# Mutations in a minibinder against a RES family NAD+ phosphorylase

The target was a RES family NAD+ phosphorylase from Hyphomicrobiales, possibly a single domain of it.

Target sequence: MKAWRIANRKFNMLEGAGGRYVGGRWHSAGRPIVYLAEHPALAALEVLVHMDMAMADLPEYLLLKVDVPDTVEIRVIDCDPLQSDKTVAAGNRWLASGETALCRVPSAVMPHSYNYLLNPAHPDAATARIEEEMSFAFDARLFRWRA

Starting binder: DEEELEDLREEYLRSGLSKEEFIEEMAEKLTDDQLEGPPPFPPDDDDDDDGDGFSLKTMKERIKDELRDMFRIMEEMRRRQ

Folding the sequences together gives this model.
Amino acid sequence: MKAWRIANRKFNMLEGAGGRYVGGRWHSAGRPIVYLAEHPALAALEVLVHMDMAMADLPEYLLLKVDVPDTVEIRVIDCDPLQSDKTVAAGNRWLASGETALCRVPSAVMPHSYNYLLNPAHPDAATARIEEEMSFAFDARLFRWRA
Amino acid sequence: DEEELEDLREEYLRSGLSKEEFIEEMAEKLTDDQLEGPPPFPPDDDDDDDGDGFSLKTMKERIKDELRDMFRIMEEMRRRQ
């Protein structure tokens, strides 16, 4: 299966070590985790909605195409992604369980769309590979109202 | 966690950077690990700002503070030996 991530060109790895220090929608701080999107446009939207800097201050990005073998089992979480207490609790349970390397979760920013959580501590996570790296720049028109 | 602190110390010593330069580079790296996923909206009783309050700048500063604390703990442990 394919999943997508926008990363700083300087740091194009699937380590997820930031999850040890900062929580996310689907996890509390304490464990490594990688967030991937089901589509490159969704990956861009997920980054854009939390961007708080001017376009001139952005790092150089790569769009990463991540391949995960179809033999890797996927846990599905199906809860309201806008209920933060439920999403964090569900993601924490999945991470602590160690059952699967991948978990599919609904996107909070786009209906009928999904993100994938990758647990770097799971043995099957080592089979995930960056298949392609593409230079990526956000379109300048996305920043007209942020000046 | 003592093993984590030793790994951090070894990485710092290999870097050739000053402590502050290393903290800056590591915080930038670790912040990038979180940028491409949904940002955190933890359930928190004292989260009372009007917006999400979560931003790239805030993530980086939190990680820098955590790294500074880890270095403080490491330095204290070495002084006791």
């Amino acid at each position: 299966m394919k999943a997508w991530r926008i990363a700083n060109r300087k740091f194009n790895m699937l380590e997820g070590a930031g999850g040890r220090y900062v929580g996310g929608r689907w996890h509390s701080a304490g464990r490594p985790i990688v967030y991937l999107a089901e589509h490159p446009a969704l990956a861009a939207l997920e980054v854009l909605v939390h961007m708080d800097m001017a376009m001139a201050d952005l790092p150089e990005y790569l769009l990463l195409k991540v391949d995960v073998p179809d033999t890797v089992e996927i846990r599905v979480i199906d809860c309201d992604p806008l209920q933060s207490d439920k999403t964090v609790a569900a993601g924490n349970r999945w991470l602590a369980s160690g059952e699967t390397a991948l978990c599919r979760v609904p996107s909070a920013v786009m209906p009928h769309s999904y993100n994938y959580l990758l647990n770097p501590a799971h043995p099957d996570a080592a089979t995930a590979r960056i298949e392609e790296e593409m230079s990526f720049a956000f379109d300048a028109r996305l920043f007209r109202w942020r000046a | 966690d003592e093993e984590e602190l030793e790994d951090l110390r070894e990485e710092y010593l290999r870097s050739g950077l000053s402590k502050e330069e290393f903290i800056e580079e590591m915080a930038e790296k670790l912040t990038d690990d979180q940028l491409e996923g949904p940002p955190p909206f933890p359930p928190d009783d004292d989260d009372d700002d009007d917006g999400d309050g979560f931003s790239l700048k805030t993530m980086k500063e939190r990680i820098k503070d955590e790294l500074r604390d880890m270095f403080r703990i490491m330095e204290e442990m070495r002084r006791r030996q």

All structures and binding outcomes described here were predicted by computer, not measured.

## Design 1: Met36 and Lys39

With methionine in place of the binder's Glu36 and lysine in place of Pro39, predicted binding was stronger, and this became the working design. The starting binder had no reliable placement on the target. Now Met36, in the second helix, lay against the target's Arg5, Tyr35, Leu36, Ala37 and Ala43, while Lys39, in the following loop, met the target's Arg25 and Ser84. Methionine plausibly suited that largely nonpolar patch better than a carboxylate, although either mutation could have contributed.

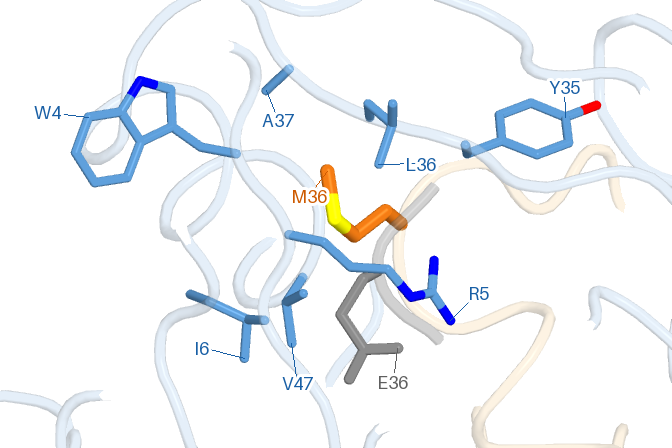
Methionine in place of Glu36 near the target's Arg5, Tyr35, Leu36 and Ala37, with the old side chain gray, the new one orange and target residues blue. In every panel, a dashed line is a polar contact in that particular model; the description keeps to bonds found in a majority of the models.

## Design 2: Ile4 and Arg57

Isoleucine in place of Glu4 and arginine in place of Lys57 left predicted affinity about the same, and neither was kept. In the first helix, Glu4 had only grazed the target's Arg20, whereas Ile4 rested on its Tyr21. In the third helix, Lys57 had lain against the target's Asp52 and Met53, but Arg57 hardly reached Asp52. The changes may have offset each other.

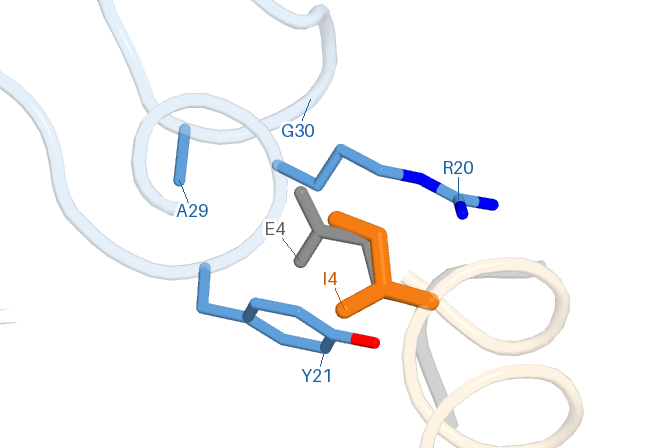
Isoleucine in place of Glu4 near the target's Arg20 and Tyr21, with the old binder overlaid on the new pose.

## Design 3: Phe29, Ala38 and Phe56

Phenylalanine in place of Lys29, alanine in place of Pro38 and phenylalanine in place of Leu56 gave a predicted gain, and all were carried forward. Phe29 gave up lysine's salt bridge to the target's Glu15 but stayed against its Phe11, a natural aromatic partner. Ala38 kept proline's contact with the target's His50 and added a backbone hydrogen bond to it, perhaps because alanine has the amide hydrogen that proline lacks. Phe56 found no lasting partner, where leucine had made only glancing contacts. The credit could not be divided.

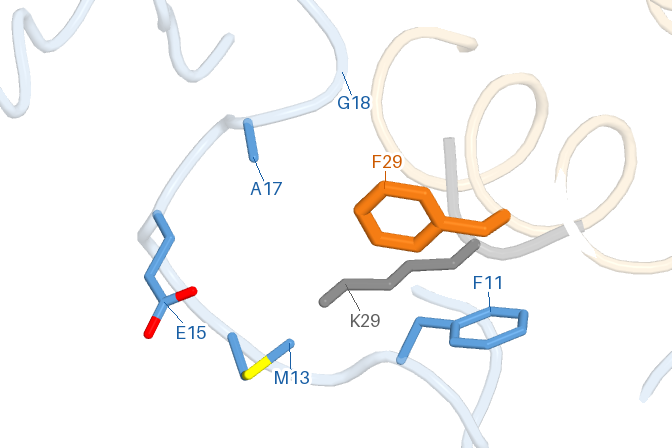
Phenylalanine in place of Lys29 near the target's Phe11, Glu15 and Ala17.

## Design 4: Ala32 and Thr34

With alanine in place of Asp32 and threonine in place of Gln34, the design was expected to be a much weaker binder and was dropped. Gln34 had lain along the target's Gly18, Gly19 and Val22, hydrogen bonding to its His27 and Ile33 backbone. Threonine, probably too short for those bonds, touched only Gly18. Ala32 kept the target's Asn8 but lost its Phe11, and the whole binder shifted.

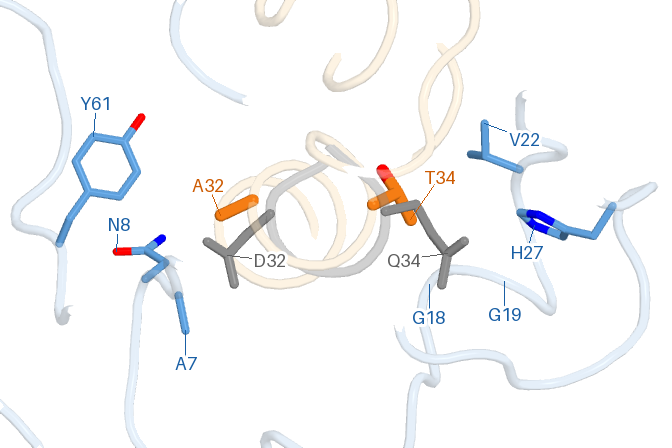
Threonine in place of Gln34 and alanine in place of Asp32, near the target's Asn8, Gly18, Val22 and His27.

## Design 5: Pro36 and Phe38

Predicted affinity fell sharply with proline in place of Met36 and phenylalanine in place of Ala38, and the pair was discarded. The binder no longer had a dependable pose, leaving no new contacts to inspect. Proline removed the long side chain that had covered the patch around the target's Tyr35 and could also have distorted the helix, though phenylalanine's share was not isolated.

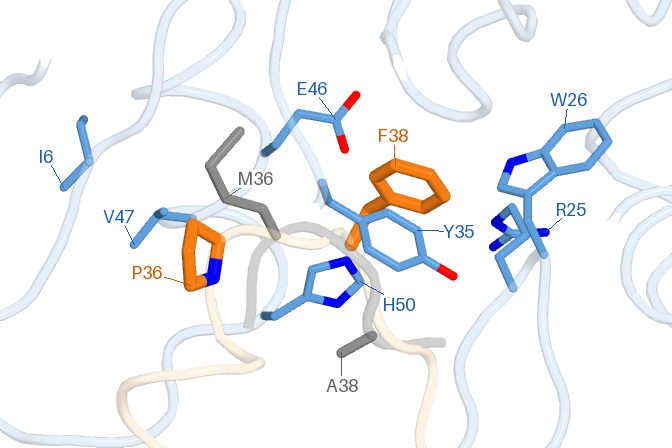
Proline in place of Met36 and phenylalanine in place of Ala38, near the target's Tyr35, Val47 and His50.

## Design 6: Val32 and Trp34

Valine in place of Asp32 and tryptophan in place of Gln34 brought a large predicted loss, so the working design stood. Trp34 touched only the target's Val22 and formed none of glutamine's hydrogen bonds. Val32 left the target's Asn8 and Phe11 for its Ile6, Ala7 and Tyr61 as the binder moved. The bulky indole may not have fitted the space that glutamine occupied.

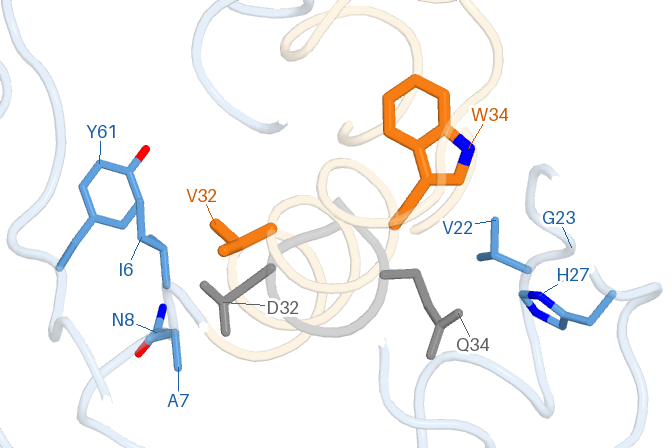
Tryptophan in place of Gln34 and valine in place of Asp32, near the target's Ile6, Val22, His27 and Tyr61.

## Design 7: Leu34 and Ser39

Predicted binding was weaker with leucine in place of Gln34 and serine in place of Lys39, and neither was retained. Leu34 fitted against the target's Gly18, Val22, His27 and Tyr35, but its side chain could not hydrogen bond. Ser39 kept the target's Arg25 and lost its Gly24. Every replacement of Gln34 had removed its polar contacts, which suggested that they mattered, although each came with another mutation.

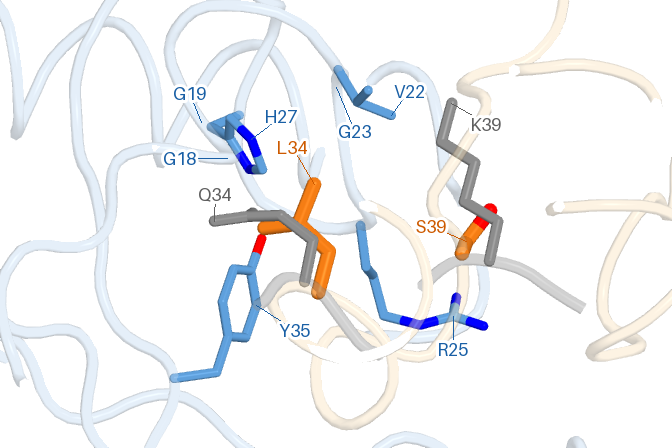
Leucine in place of Gln34 and serine in place of Lys39, near the target's Val22, Arg25, His27 and Tyr35.

## Design 8: Gly33 and His58

Glycine in place of Asp33 and histidine in place of Thr58 made predicted binding far weaker, and both were set aside. Asp33 had formed a salt bridge with the target's Arg5, touched its Gly16 and Gly18, and hydrogen bonded to the Gly18 backbone. Glycine kept only a backbone bond to Arg5 and may also have loosened the helix. His58 scarcely reached the target's Asp52, on which threonine had rested.

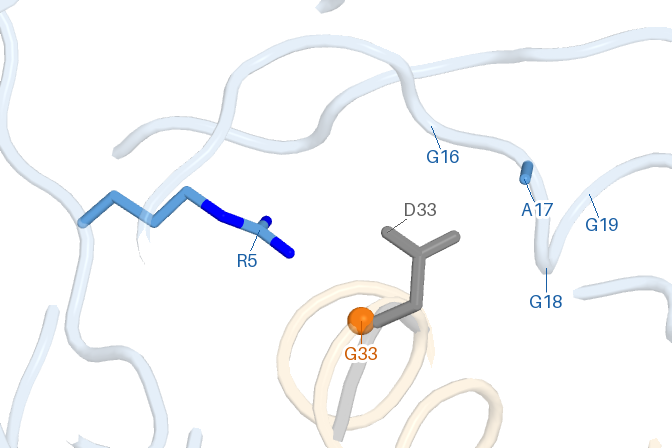
Glycine in place of Asp33 near the target's Arg5, Gly16 and Gly18.

## Design 9: Gln33 and Leu38

Glutamine in place of Asp33 and leucine in place of Ala38 produced a steep predicted loss and were not adopted. Leu38 held the target's His50 as alanine had. Gln33 hydrogen bonded to the backbone of the target's Gly16 and Ala17 instead of Gly18, and had no charge to pair with its Arg5. The neighboring binder Gln34 also lost its bond to the target's His27. Together with design 8, this pointed to a need for the short, charged aspartate.

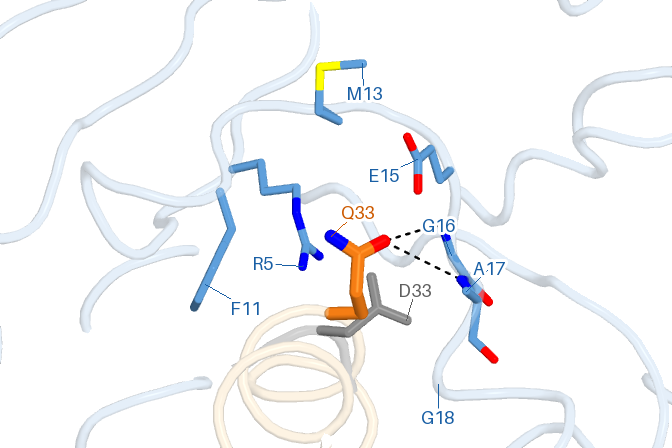
Glutamine in place of Asp33 near the target's Arg5, Gly16, Ala17 and Gly18.

## Design 10: Ile30 and Arg57

Predicted affinity rose with isoleucine in place of Leu30 and arginine in place of Lys57, making this the working design. Ile30 covered the same target residues as leucine: Gly18, Tyr21 and Val22. Lys57 had by now no persistent contact, whereas Arg57 formed a salt bridge and backbone hydrogen bonds with the target's Asp52 and lay against its Met53. Arginine had made no such bonds in design 2, so any benefit apparently depended on the surrounding residues.

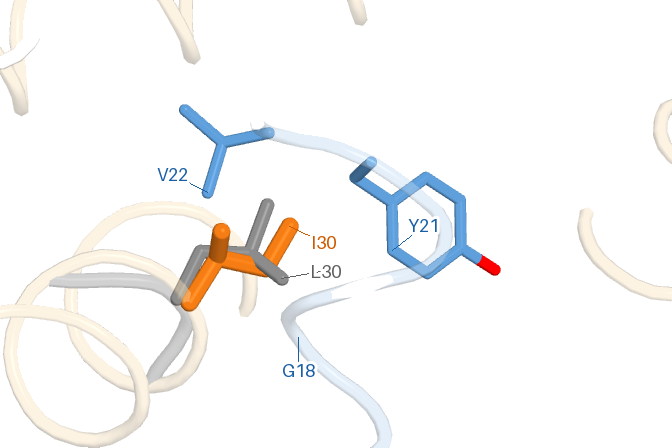
Isoleucine in place of Leu30 near the target's Gly18, Tyr21 and Val22.

## Design 11: Leu30, Gly38 and Val54

With leucine in place of Ile30, glycine in place of Ala38 and valine in place of Phe54, predicted binding was much weaker, and the working design was unchanged. Leu30 traded the target's Val22 for its Ala17. Gly38 lost the backbone bond to the target's His50 and only brushed it, while Val54 lacked even phenylalanine's faint contact there. A more flexible loop with a poorer hold on His50 was one possible explanation.

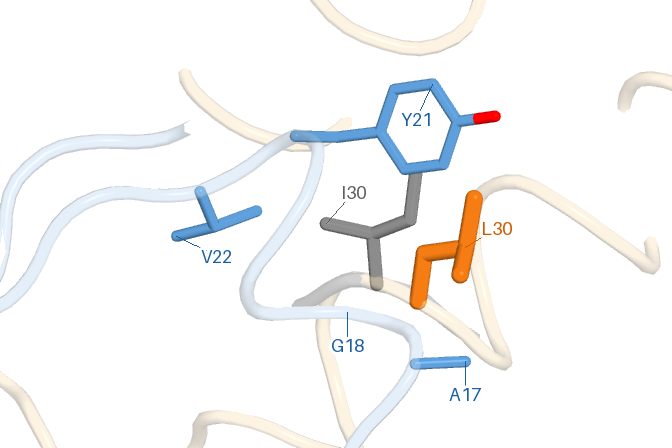
Leucine in place of Ile30 near the target's Ala17, Gly18, Tyr21 and Val22.

## Design 12: Ile4 and Gln21

Given isoleucine in place of Glu4 and glutamine in place of Glu21, the design was expected to be a stronger binder, and it became the working design. Glu4 had just skimmed the target's Arg20; Ile4 settled against both Arg20 and Tyr21, whose ring suits a nonpolar partner. Binder position 21 made no lasting contact before or after. The new packing was the visible explanation, but Ile4 had brought no net gain in design 2, and removing the charge at 21 might also have helped.

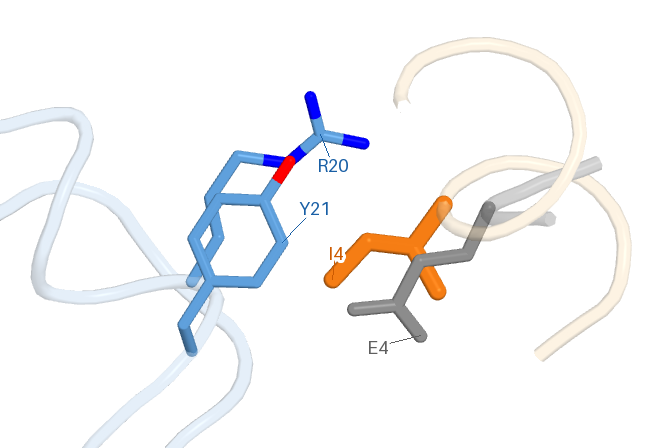
Isoleucine in place of Glu4 beside the target's Arg20 and Tyr21.

## Design 13: Thr55 and Met66

Threonine in place of Ser55 and methionine in place of Glu66 made little difference to predicted binding and were not kept. Thr55 lost serine's hydrogen bond and packing with the target's Asp52. Met66 reached the target's Tyr21, which glutamate had not. Either these effects balanced or neither mattered much.

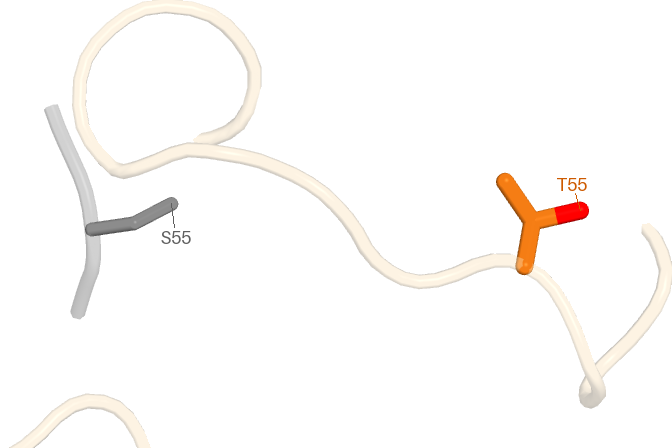
Threonine in place of Ser55, with the old binder overlaid on the new pose and no target residue near enough to draw.

## Design 14: Phe26 and Thr55

Predicted affinity held steady with phenylalanine in place of Met26 and threonine in place of Ser55, so the working design remained. Phe26 leaned on the target's Tyr21 as methionine had, and this time the threonine hydroxyl preserved the bond to the target's Asp52. Both mutations looked like equivalent exchanges.

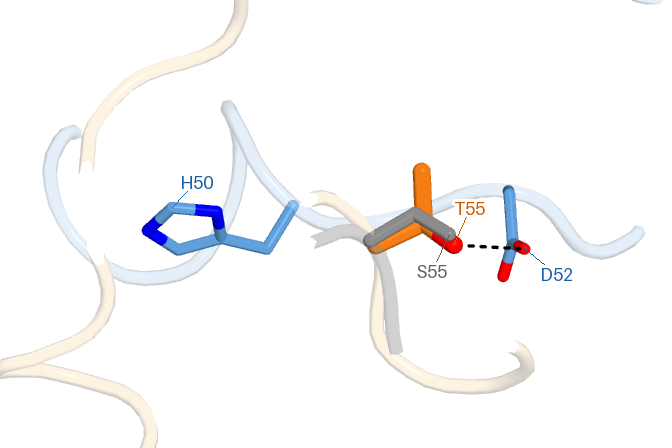
Threonine in place of Ser55 near the target's His50 and Asp52.

## Design 15: Phe26 and Asn32

Phenylalanine in place of Met26 and asparagine in place of Asp32 gave neither a predicted gain nor a loss, and were left behind. Phe26 again met the target's Tyr21. Asn32 stayed against the target's Asn8 without aspartate's hydrogen bond, suggesting that this bond and the charge were dispensable. The salt bridge to the target's Lys10 passed from binder Glu28 to Glu25.

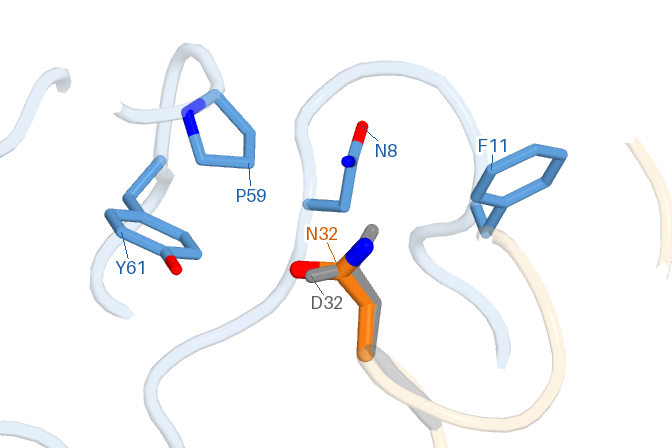
Asparagine in place of Asp32 near the target's Asn8, Phe11 and Tyr61.

## Design 16: Lys11 and Leu43

With lysine in place of Glu11 and leucine in place of Pro43, predicted affinity fell, and the design was dropped. Glu11 had had no regular partner, but Lys11 put a positive charge near the target's Arg20, and binder Ile4 lost its contact with that arginine. Repulsion was a likely cause. Position 43 stayed off the target, although losing proline could have altered the loop.

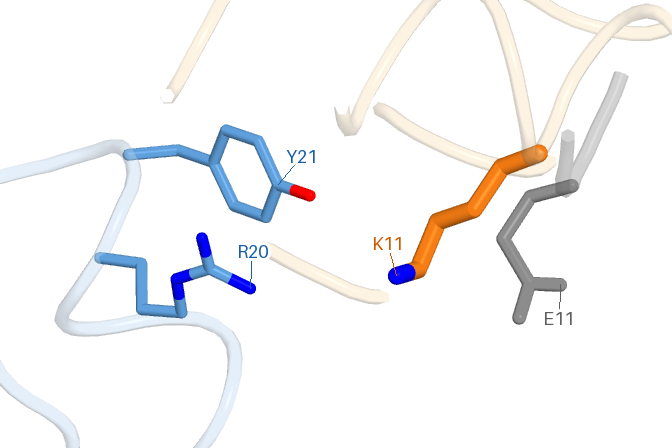
Lysine in place of Glu11 near the target's Arg20 and Tyr21.

## Design 17: Ile8, Met41 and Tyr56

Isoleucine in place of Leu8, methionine in place of Phe41 and tyrosine in place of Phe56 left predicted binding essentially unchanged, and none was adopted. Ile8 matched leucine against the target's Tyr21, and position 41 stayed out of the interface. Phe56 had by this stage settled against the target's Met51 and Met53, with a backbone bond to its His50. Tyr56 did the same, with no evident use for its hydroxyl.

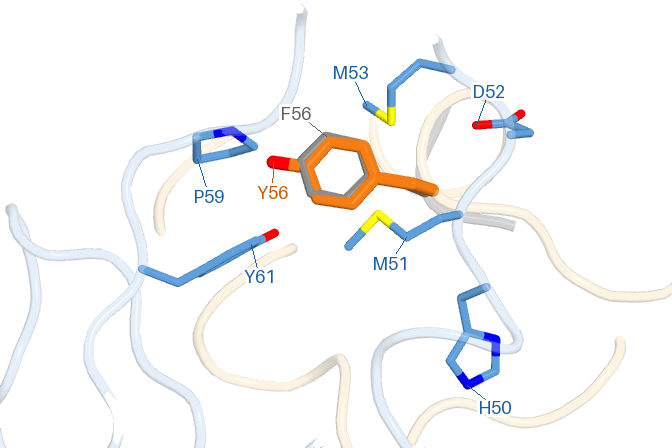
Tyrosine in place of Phe56 near the target's His50, Met51 and Met53.

## Design 18: Phe26 and Asn52

Predicted binding stayed about level with phenylalanine in place of Met26 and asparagine in place of the binder's Asp52, and neither was carried forward. Phe26 once more rested on the target's Tyr21, while the loop residue at 52 had no stable contact in either form. Binder Gln34 lost its bond to the target's His27 as other contacts appeared, so that bond alone was apparently not essential.

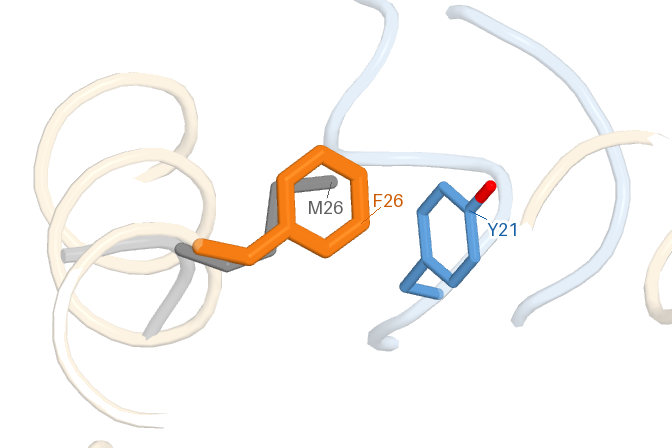
Phenylalanine in place of Met26 beside the target's Tyr21.

## Design 19: Phe38 and Ala40

Phenylalanine in place of Ala38 and alanine in place of Pro40 had no clear effect on predicted affinity and were not retained. Phe38 kept the backbone bond and packing with the target's His50 and also reached its Val22, while Ala40 largely gave up proline's contact with the target's Arg25. Room for a large ring at 38 suggested that Pro36 had caused the predicted loss in design 5, though the surrounding sequence had since changed.

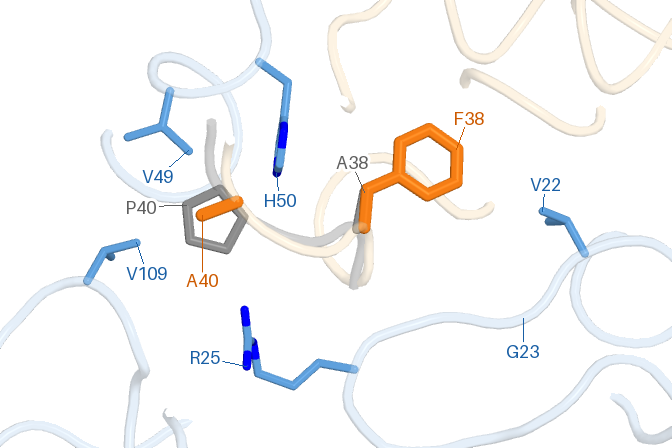
Phenylalanine in place of Ala38 and alanine in place of Pro40, near the target's Val22, Arg25 and His50.

## The final design and what the predictions favored

Design 12 was the best overall, with a confidently modelled interface and far stronger predicted binding than the start. It carried Ile4, Gln21, Phe29, Ile30, Met36, Ala38, Lys39, Phe56 and Arg57.

Final binder: DEEILEDLREEYLRSGLSKEQFIEEMAEFITDDQLMGAKPFPPDDDDDDDGDGFSFRTMKERIKDELRDMFRIMEEMRRRQ

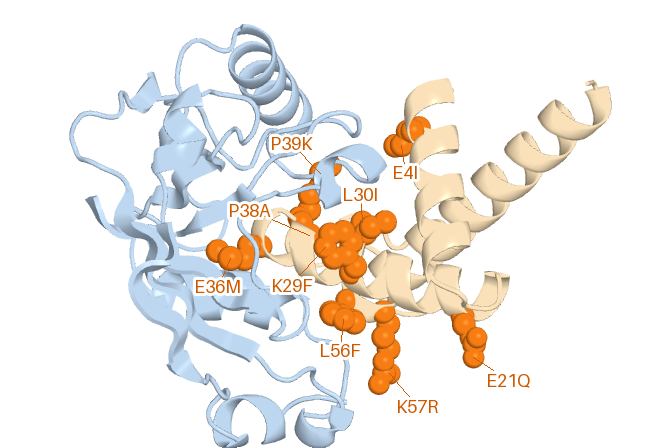
The final complex, with the target pale blue, the binder pale orange and side chains that differ from the start as orange spheres.

The predictions favored an interface centered on the end of the binder's second helix: aspartate at 33 to pair with the target's Arg5, glutamine at 34 to reach its His27 and Ile33 backbone, and methionine at 36 for the patch around its Tyr35, Leu36 and Ala43. Every design replacing one of these brought a predicted loss, though always alongside another mutation.

Around that center, they favored nonpolar binder residues at 4, 8, 26 and 30 against the target's Tyr21, and phenylalanine at 29 against its Phe11. The target's His50 was held mainly through the binder's backbone, with alanine or phenylalanine acceptable at 38. Beside it, an aromatic ring at binder position 56 suited the target's Met51 and Met53, and arginine at 57 suited its Asp52.

The predictions argued against proline at binder position 36, glycine at 38, alanine or valine at 32 when Gln34 was also replaced, and a positive charge near the target's Arg20.